# Nanobody design review: a Chloroflexota anti-sigma factor antagonist

Target, an anti-sigma factor antagonist from Chloroflexota: MEMKTRLVDKVNIIDISGRLDANTVAPVAAWLEQMTTKPGCRVLVNLSETIFVDSTGLATLVQGMKRSQQHQGEIYLCGMRRSVYMTFELTRLDKAFTIFADEEHALKAFAK

Starting nanobody (both chains numbered sequentially): QVQLVESGGGLVQAGGSLRLSCAASGFTISSPSVAWYRQAPGKEREWVAAIIGSSGRTKYADSVKGRFTISRDNAKNTVYLQMNSLKPEDTAVYYCYVSGYRAYWGQGTQVTVSA

In silico complex, binder last:
């Protein structure tokens, strides 16, 4: 698993490549905790290069979402491959998260 | 099969009102983010208004704040754009955009505001 972090138009972006699972989640969880405790945080998780997410990866993203809401912030997801999206769909997390097909439109949603 | 069908466009005098509809089929409109975009002749498509996720929080471009209202009717599986105090510069093709796992665009509906 590789992660890259970016700042674009006041949105903190994390690009996750490979597997987001119990063996790889720790640095992502740490970064999300740091970003989502900031008041009014704007966090985008770009999953375009993510090939797999397990229950630990999902739980980590859910914790980030809940923490952002507690601080009047927002977390959005984008770019999921079909196999990754099906994991969200089977757990009904596709209805809990704000999901965009691509980064461009997710960034526009933050801009206003 | 997913479809988005915009309606409610037309010709209106400046200062008038129109209500645009975006009717969704093949999926439920209650949880995804829905936005309206518009494109005037010779210009790039621009974002106008959005309902964000299932929370339903609304956002507006500065050019339309206070004049336009976006809303969602889950029972009719439809999103609306109420456009009040219309100006000639609001003349454009208006597009409904839905973003979930996939992005979907409607065909557009023409709004023309005469002086």
């Amino acid at each position: 698993m590789e992660m890259k972090t970016r700042l674009v138009d006041k949105v903190n972006i994390i690009d996750i490549s490979g597997r987001l699972d119990a063996n790889t989640v720790a640095p992502v969880a740490a970064w999300l905790e740091q970003m989502t405790t900031k008041p009014g945080c704007r966090v985008l998780v770009n999953l375009s290069e993510t090939i797999f997410v397990d229950s630990t990866g999902l739980a980590t993203l859910v914790q980030g979402m809940k923490r952002s809401q507690q601080h009047q912030g927002e977390i959005y997801l984008c770019g999921m491959r079909r196999s990754v999206y099906m994991t969200f769909e089977l757990t009904r997390l596709d209805k809990a998260f704000t999901i965009f097909a691509d980064e461009e439109h997710a960034l526009k949603a933050f801009a206003k | 099969q997913v479809q988005l069908v915009e309606s409610g466009g037309g010709l209106v005098q400046a200062g008038g009102s129109l209500r645009l509809s975006c009717a969704a089929s093949g999926f439920t409109i209650s949880s995804p983010s829905v936005a309206w975009y518009r494109q005037a002749p010779g210009k790039e498509r621009e974002w106008v208004a959005a309902i964000i996720g299932s929370s339903g929080r609304t956002k507006y471009a500065d050019s339309v704040k206070g004049r336009f209202t976006i809303s969602r009717d889950n029972a009719k599986n439809t999103v609306y754009l109420q456009m009040n105090s219309l100006k000639p510069e609001d003349t454009a093709v208006y597009y409904c955009y839905v973003s979930g796992y996939r992005a979907y665009w409607g065909q557009g509906t023409q709004v023309t505001v005469s002086a």

All structures and effects on binding described here are computed predictions, not laboratory measurements.

## Ser99Lys

In the starting design, the first reference, binder Ser99 in CDR3 lies against target Phe100 and hydrogen-bonds to the backbone of target Ala101. With lysine here, the variant is predicted to bind far worse. No reliable pose emerges, perhaps because a long, positive side chain cannot fit so close to the target's backbone.

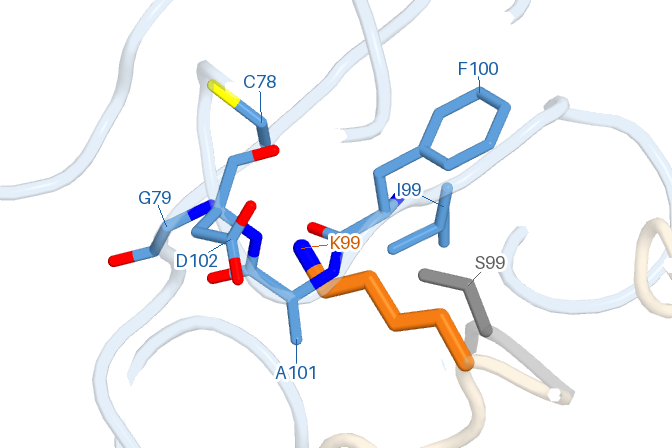
Ser99Lys overlaid on the reference pose near target Ile99, Phe100 and Ala101, with the old side chain gray, the new one orange and target residues blue. The close-ups each come from a single predicted structure, whose polar contacts are dashed; the text follows the consensus of the predictions, so the two can differ.

## Gly53Leu

Binder Gly53, in CDR2, only grazes target Thr98. The leucine variant is predicted to bind worse, so glycine stays. Its placement on the target is uncertain, but the loop may need glycine's small size or backbone freedom.

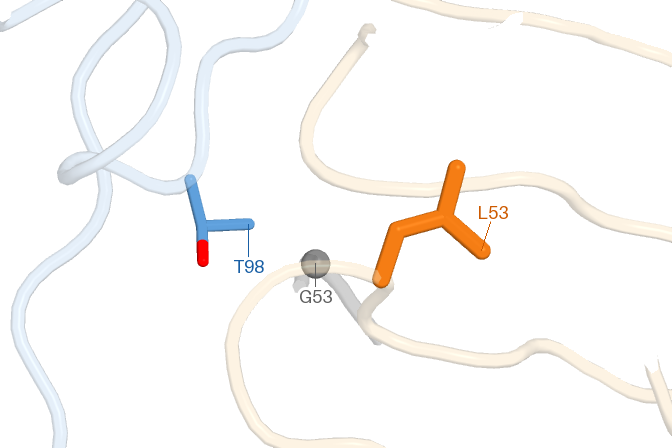
Gly53Leu beside target Thr98.

## Ser54Pro

The next CDR2 residue, Ser54, makes marginal contact with target Lys95. Proline gives a variant that is predicted to bind far better and becomes the reference. The ring nestles against target Lys95, Ala96, Phe97 and Thr98, although binder Ser31 loses its contact with Lys95. Proline probably supplies a compact nonpolar surface while stiffening the loop in a suitable shape.

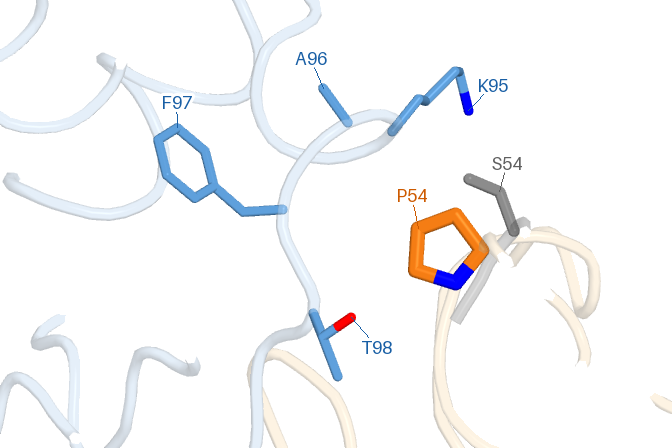
Ser54Pro with target Lys95, Ala96, Phe97 and Thr98.

## Arg57Ser

Binder Arg57 in CDR2 forms a salt bridge with target Glu74. Serine leaves predicted binding about the same, and the reference keeps arginine. The new residue has no lasting target contact, and binder Ile52 parts from target Ala109. The salt bridge seems to contribute little, as is common when water competes for the charges.

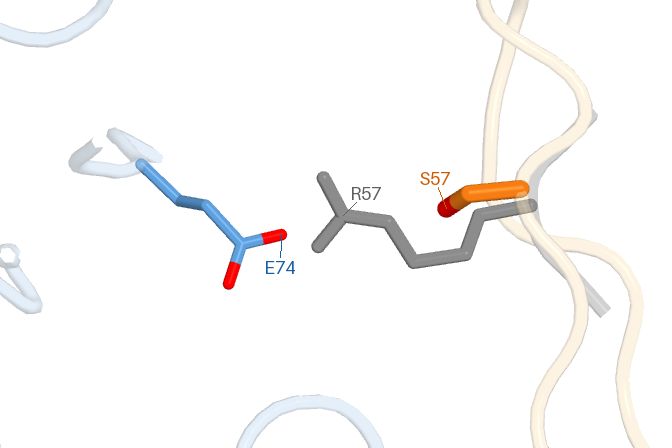
Arg57Ser beside target Glu74.

## Pro54Ala

Alanine replaces binder Pro54, which rests along target Lys95 through Thr98. This variant is predicted to bind far worse, and proline is retained. Ala54 merely brushes Lys95, much as serine does, suggesting that a small nonpolar group cannot replace the ring's shape or backbone constraint.

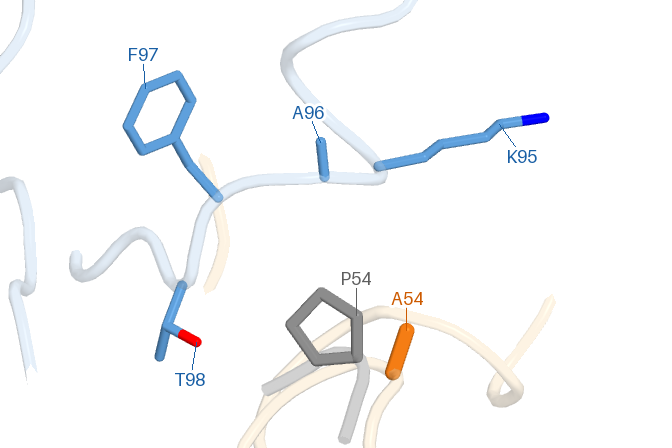
Pro54Ala alongside target Lys95 through Thr98.

## Tyr101Lys

In CDR3, binder Tyr101 leans on target Arg82 and Tyr85 and hydrogen-bonds to the Arg82 backbone. Predicted binding is far worse with lysine, and the edit is dropped. The variant has no dependable pose to inspect; plausible causes are the lost aromatic surface and a positive charge near Arg82.

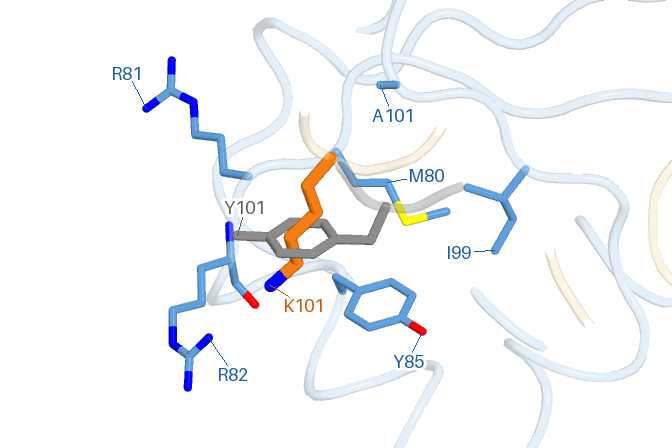
Tyr101Lys overlaid on the reference pose near target Arg81, Arg82 and Tyr85.

## Ser99Asp

In the current reference, binder Ser99 hydrogen-bonds to the backbone of target Ala101. The aspartate variant is predicted to bind better and becomes the reference, now Ser54Pro + Ser99Asp. Asp99 keeps that bond and adds contact with target Phe100, while binder Ile52 loses contact with target Ala109. A short polar side chain slightly larger than serine may fill this space without lysine's excess length.

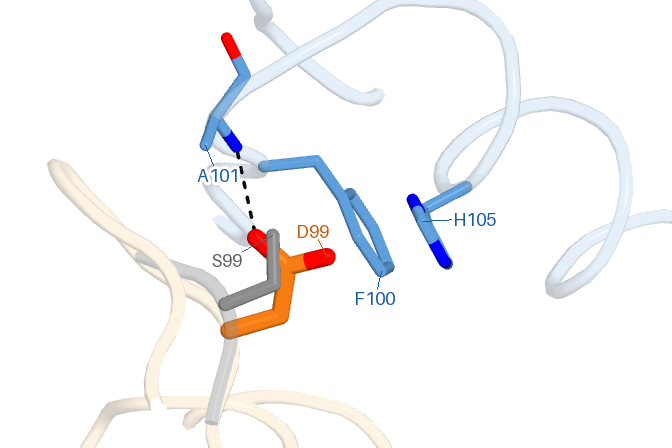
Ser99Asp with target Phe100, Ala101 and His105.

## Ser31Ala

Binder Ser31 in CDR1 touches target Lys95 again in this reference. With alanine, predicted binding is essentially unchanged, and serine stays. Ala31 makes the same contact, so the hydroxyl appears dispensable.

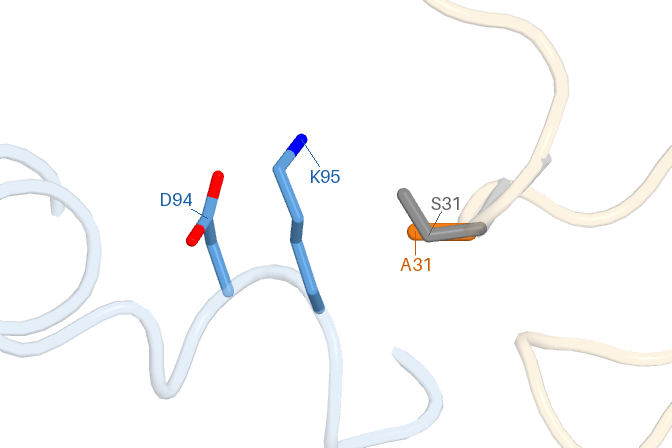
Ser31Ala near target Asp94 and Lys95.

## Pro54Trp

This edit puts tryptophan where binder Pro54 meets target Lys95 through Thr98. The result is predicted to bind far worse and is set aside. Trp54 keeps only the Lys95 contact, and new packing between binder Arg57 and target Glu74 does not compensate. With both smaller and larger residues faring poorly, proline's particular geometry is the likely advantage.

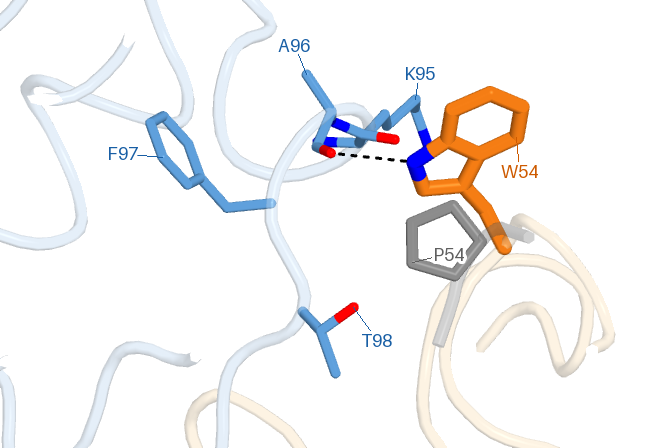
Pro54Trp with target Lys95 through Thr98.

## Pro32Lys

Binder Pro32 in CDR1 has no consistent contact with the target. A lysine here is predicted to bind about as well, leaving the reference unchanged. Lys32 just reaches target Tyr85, apparently too lightly to matter.

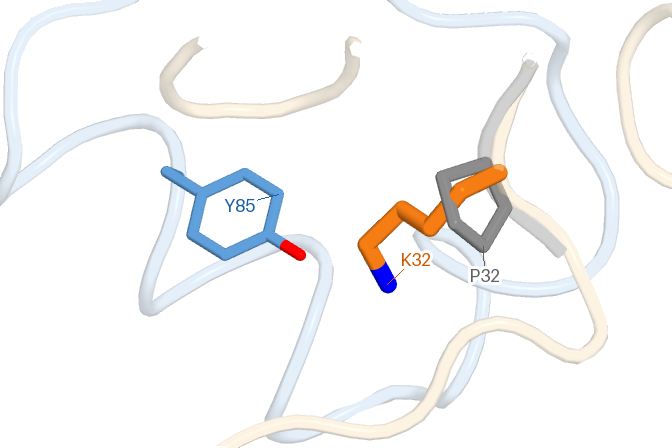
Pro32Lys near target Tyr85.

## Arg57Glu

Glutamate reverses the charge of binder Arg57, which now hydrogen-bonds to target Tyr76 as well as pairing with target Glu74. Predicted binding holds roughly level, and arginine remains. Glu57 sits near the similarly charged Glu74 with neither interaction preserved. Together with the serine variant, this suggests that the interface depends little on this side chain.

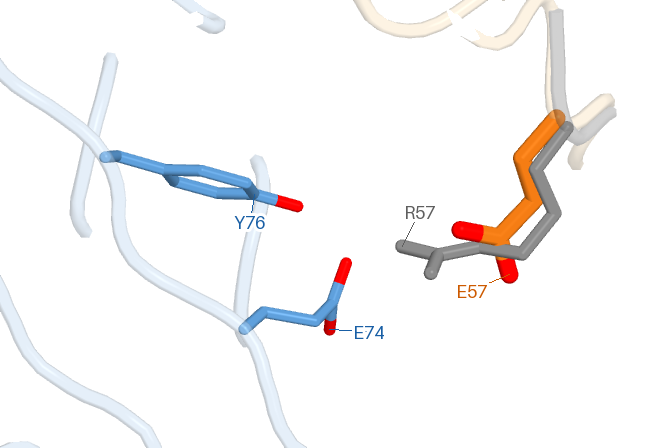
Arg57Glu with target Glu74 and Tyr76.

## Tyr101Trp

Tryptophan takes the place of binder Tyr101, which contacts target Arg82 and Tyr85 and bonds to the Arg82 backbone. The two designs are predicted to bind similarly, so tyrosine is kept. Trp101 still lies against both residues, adds contact with target Met80 and hydrogen-bonds to the Met80 backbone instead. Another aromatic ring with a hydrogen-bond donor can apparently do the same job.

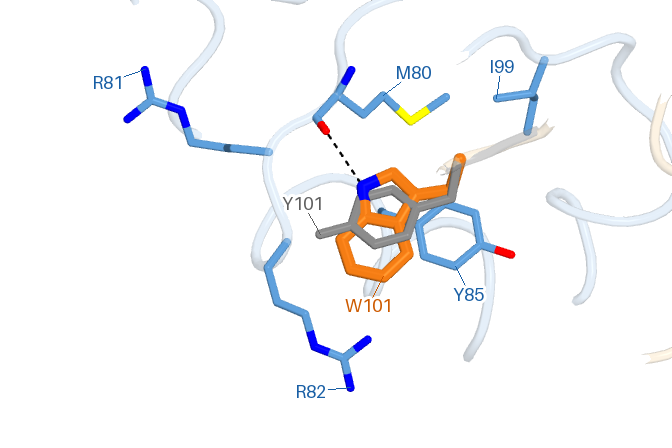
Tyr101Trp among target Met80, Arg82 and Tyr85.

## Gly53His

Histidine adds a side chain at binder Gly53, which skims target Thr98. The variant is predicted to bind far worse and is not carried forward. His53 touches target Lys95 and hydrogen-bonds to its backbone, while its own backbone bonds to Thr98. Elsewhere, binder Tyr37 meets target Lys108, binder Ile52 meets Thr98, and binder Lys59 hydrogen-bonds to target Tyr76.

Binder Pro54, however, loses contact with target Lys95 and Phe97. Bulk at position 53 probably disturbs the neighboring proline's seating, which could also explain the leucine result. Added contacts need not make up for a displaced anchor.

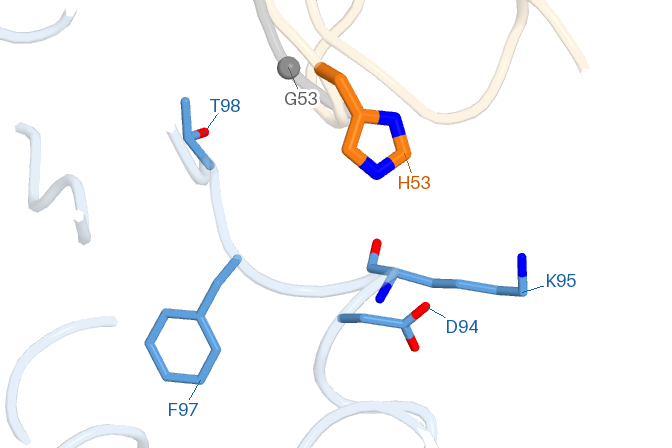
Gly53His with target Asp94, Lys95, Phe97 and Thr98.

## Tyr101Arg

Arginine is substituted for binder Tyr101, whose ring adjoins target Arg82 and Tyr85. Predicted binding is worse, and the reference stands. Arg101 touches both residues and hydrogen-bonds to the backbone of target Met80, but brings its positive charge close to Arg82. Since neutral tryptophan makes similar contacts without a penalty, repulsion is a likely cause.

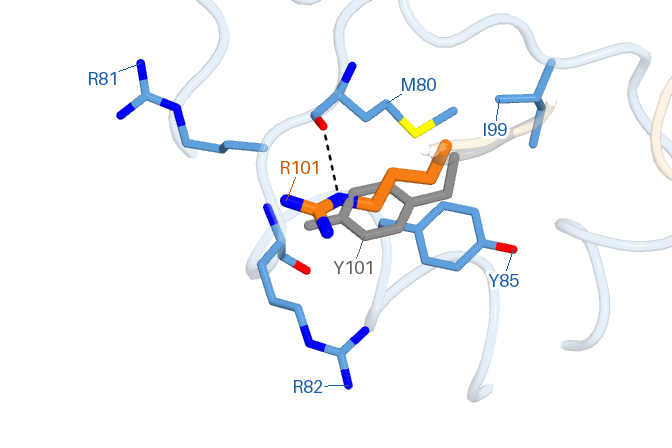
Tyr101Arg among target Met80, Arg81, Arg82 and Tyr85.

## Tyr97Asn

Binder Tyr97 in CDR3 both presses against target His105 and hydrogen-bonds to it. Shortened to asparagine, it yields a variant predicted to bind far worse, so tyrosine stays. Asn97 holds no stable target contact, and binder Tyr101 loses its bond to the backbone of target Arg82. Asparagine seems too short to reach His105, and losing that support may shift the rest of CDR3.

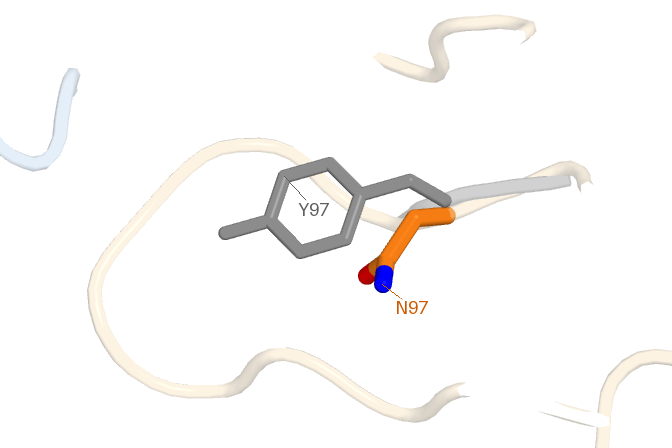
Tyr97Asn, with the reference binder overlaid on the variant's pose and no target residue near enough to draw.

## Tyr101Leu

Leucine removes the ring and hydroxyl of binder Tyr101, the partner of target Arg82 and Tyr85. This variant is predicted to bind worse and is not kept. Leu101 contacts target Met80 and Tyr85 but loses both the packing and the hydrogen bond with Arg82. Hydrophobicity alone appears insufficient here.

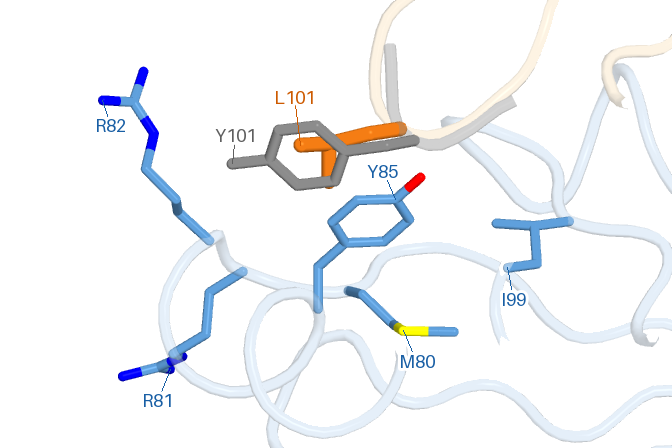
Tyr101Leu near target Met80, Arg82 and Tyr85.

## Ser54Pro + Ser99Asp

The best design overall carries Ser54Pro + Ser99Asp. It is predicted to bind far better than the starting nanobody, and its interface is modelled with confidence.

Final sequence: QVQLVESGGGLVQAGGSLRLSCAASGFTISSPSVAWYRQAPGKEREWVAAIIGPSGRTKYADSVKGRFTISRDNAKNTVYLQMNSLKPEDTAVYYCYVDGYRAYWGQGTQVTVSA

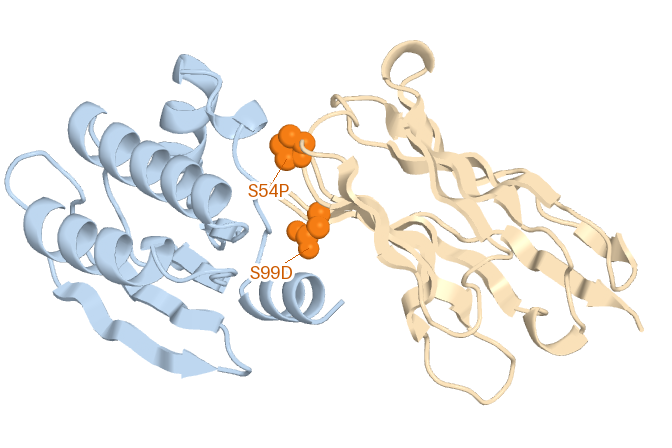
The whole final complex, with the target pale blue, the binder pale orange and the Ser54Pro + Ser99Asp side chains as orange spheres.

## What this target wants from a binder

In CDR2, the predictions favor proline at binder position 54, set against target Lys95 through Thr98, with glycine before it. In CDR3, they favor tyrosine at 97 to reach target His105, and a short polar residue at 99, preferably aspartate, to meet target Phe100 and the Ala101 backbone. Position 101 does best with an aromatic hydrogen-bond donor, tyrosine or tryptophan, against target Arg82 and Tyr85.

Binder positions 31, 32 and 57 tolerate the edits tried. Other contacts remain untested, including binder Trp47 against target Lys112 and the backbone bond between binder Gly100 and target Ala101.

The predictions disfavor bulk at binder position 53, replacing Pro54, shortening Tyr97, lysine at 99, and either leucine or a positive charge at 101. Overall, they reward a close fit to the target's backbone and aromatic residues more than the salt bridge to its Glu74.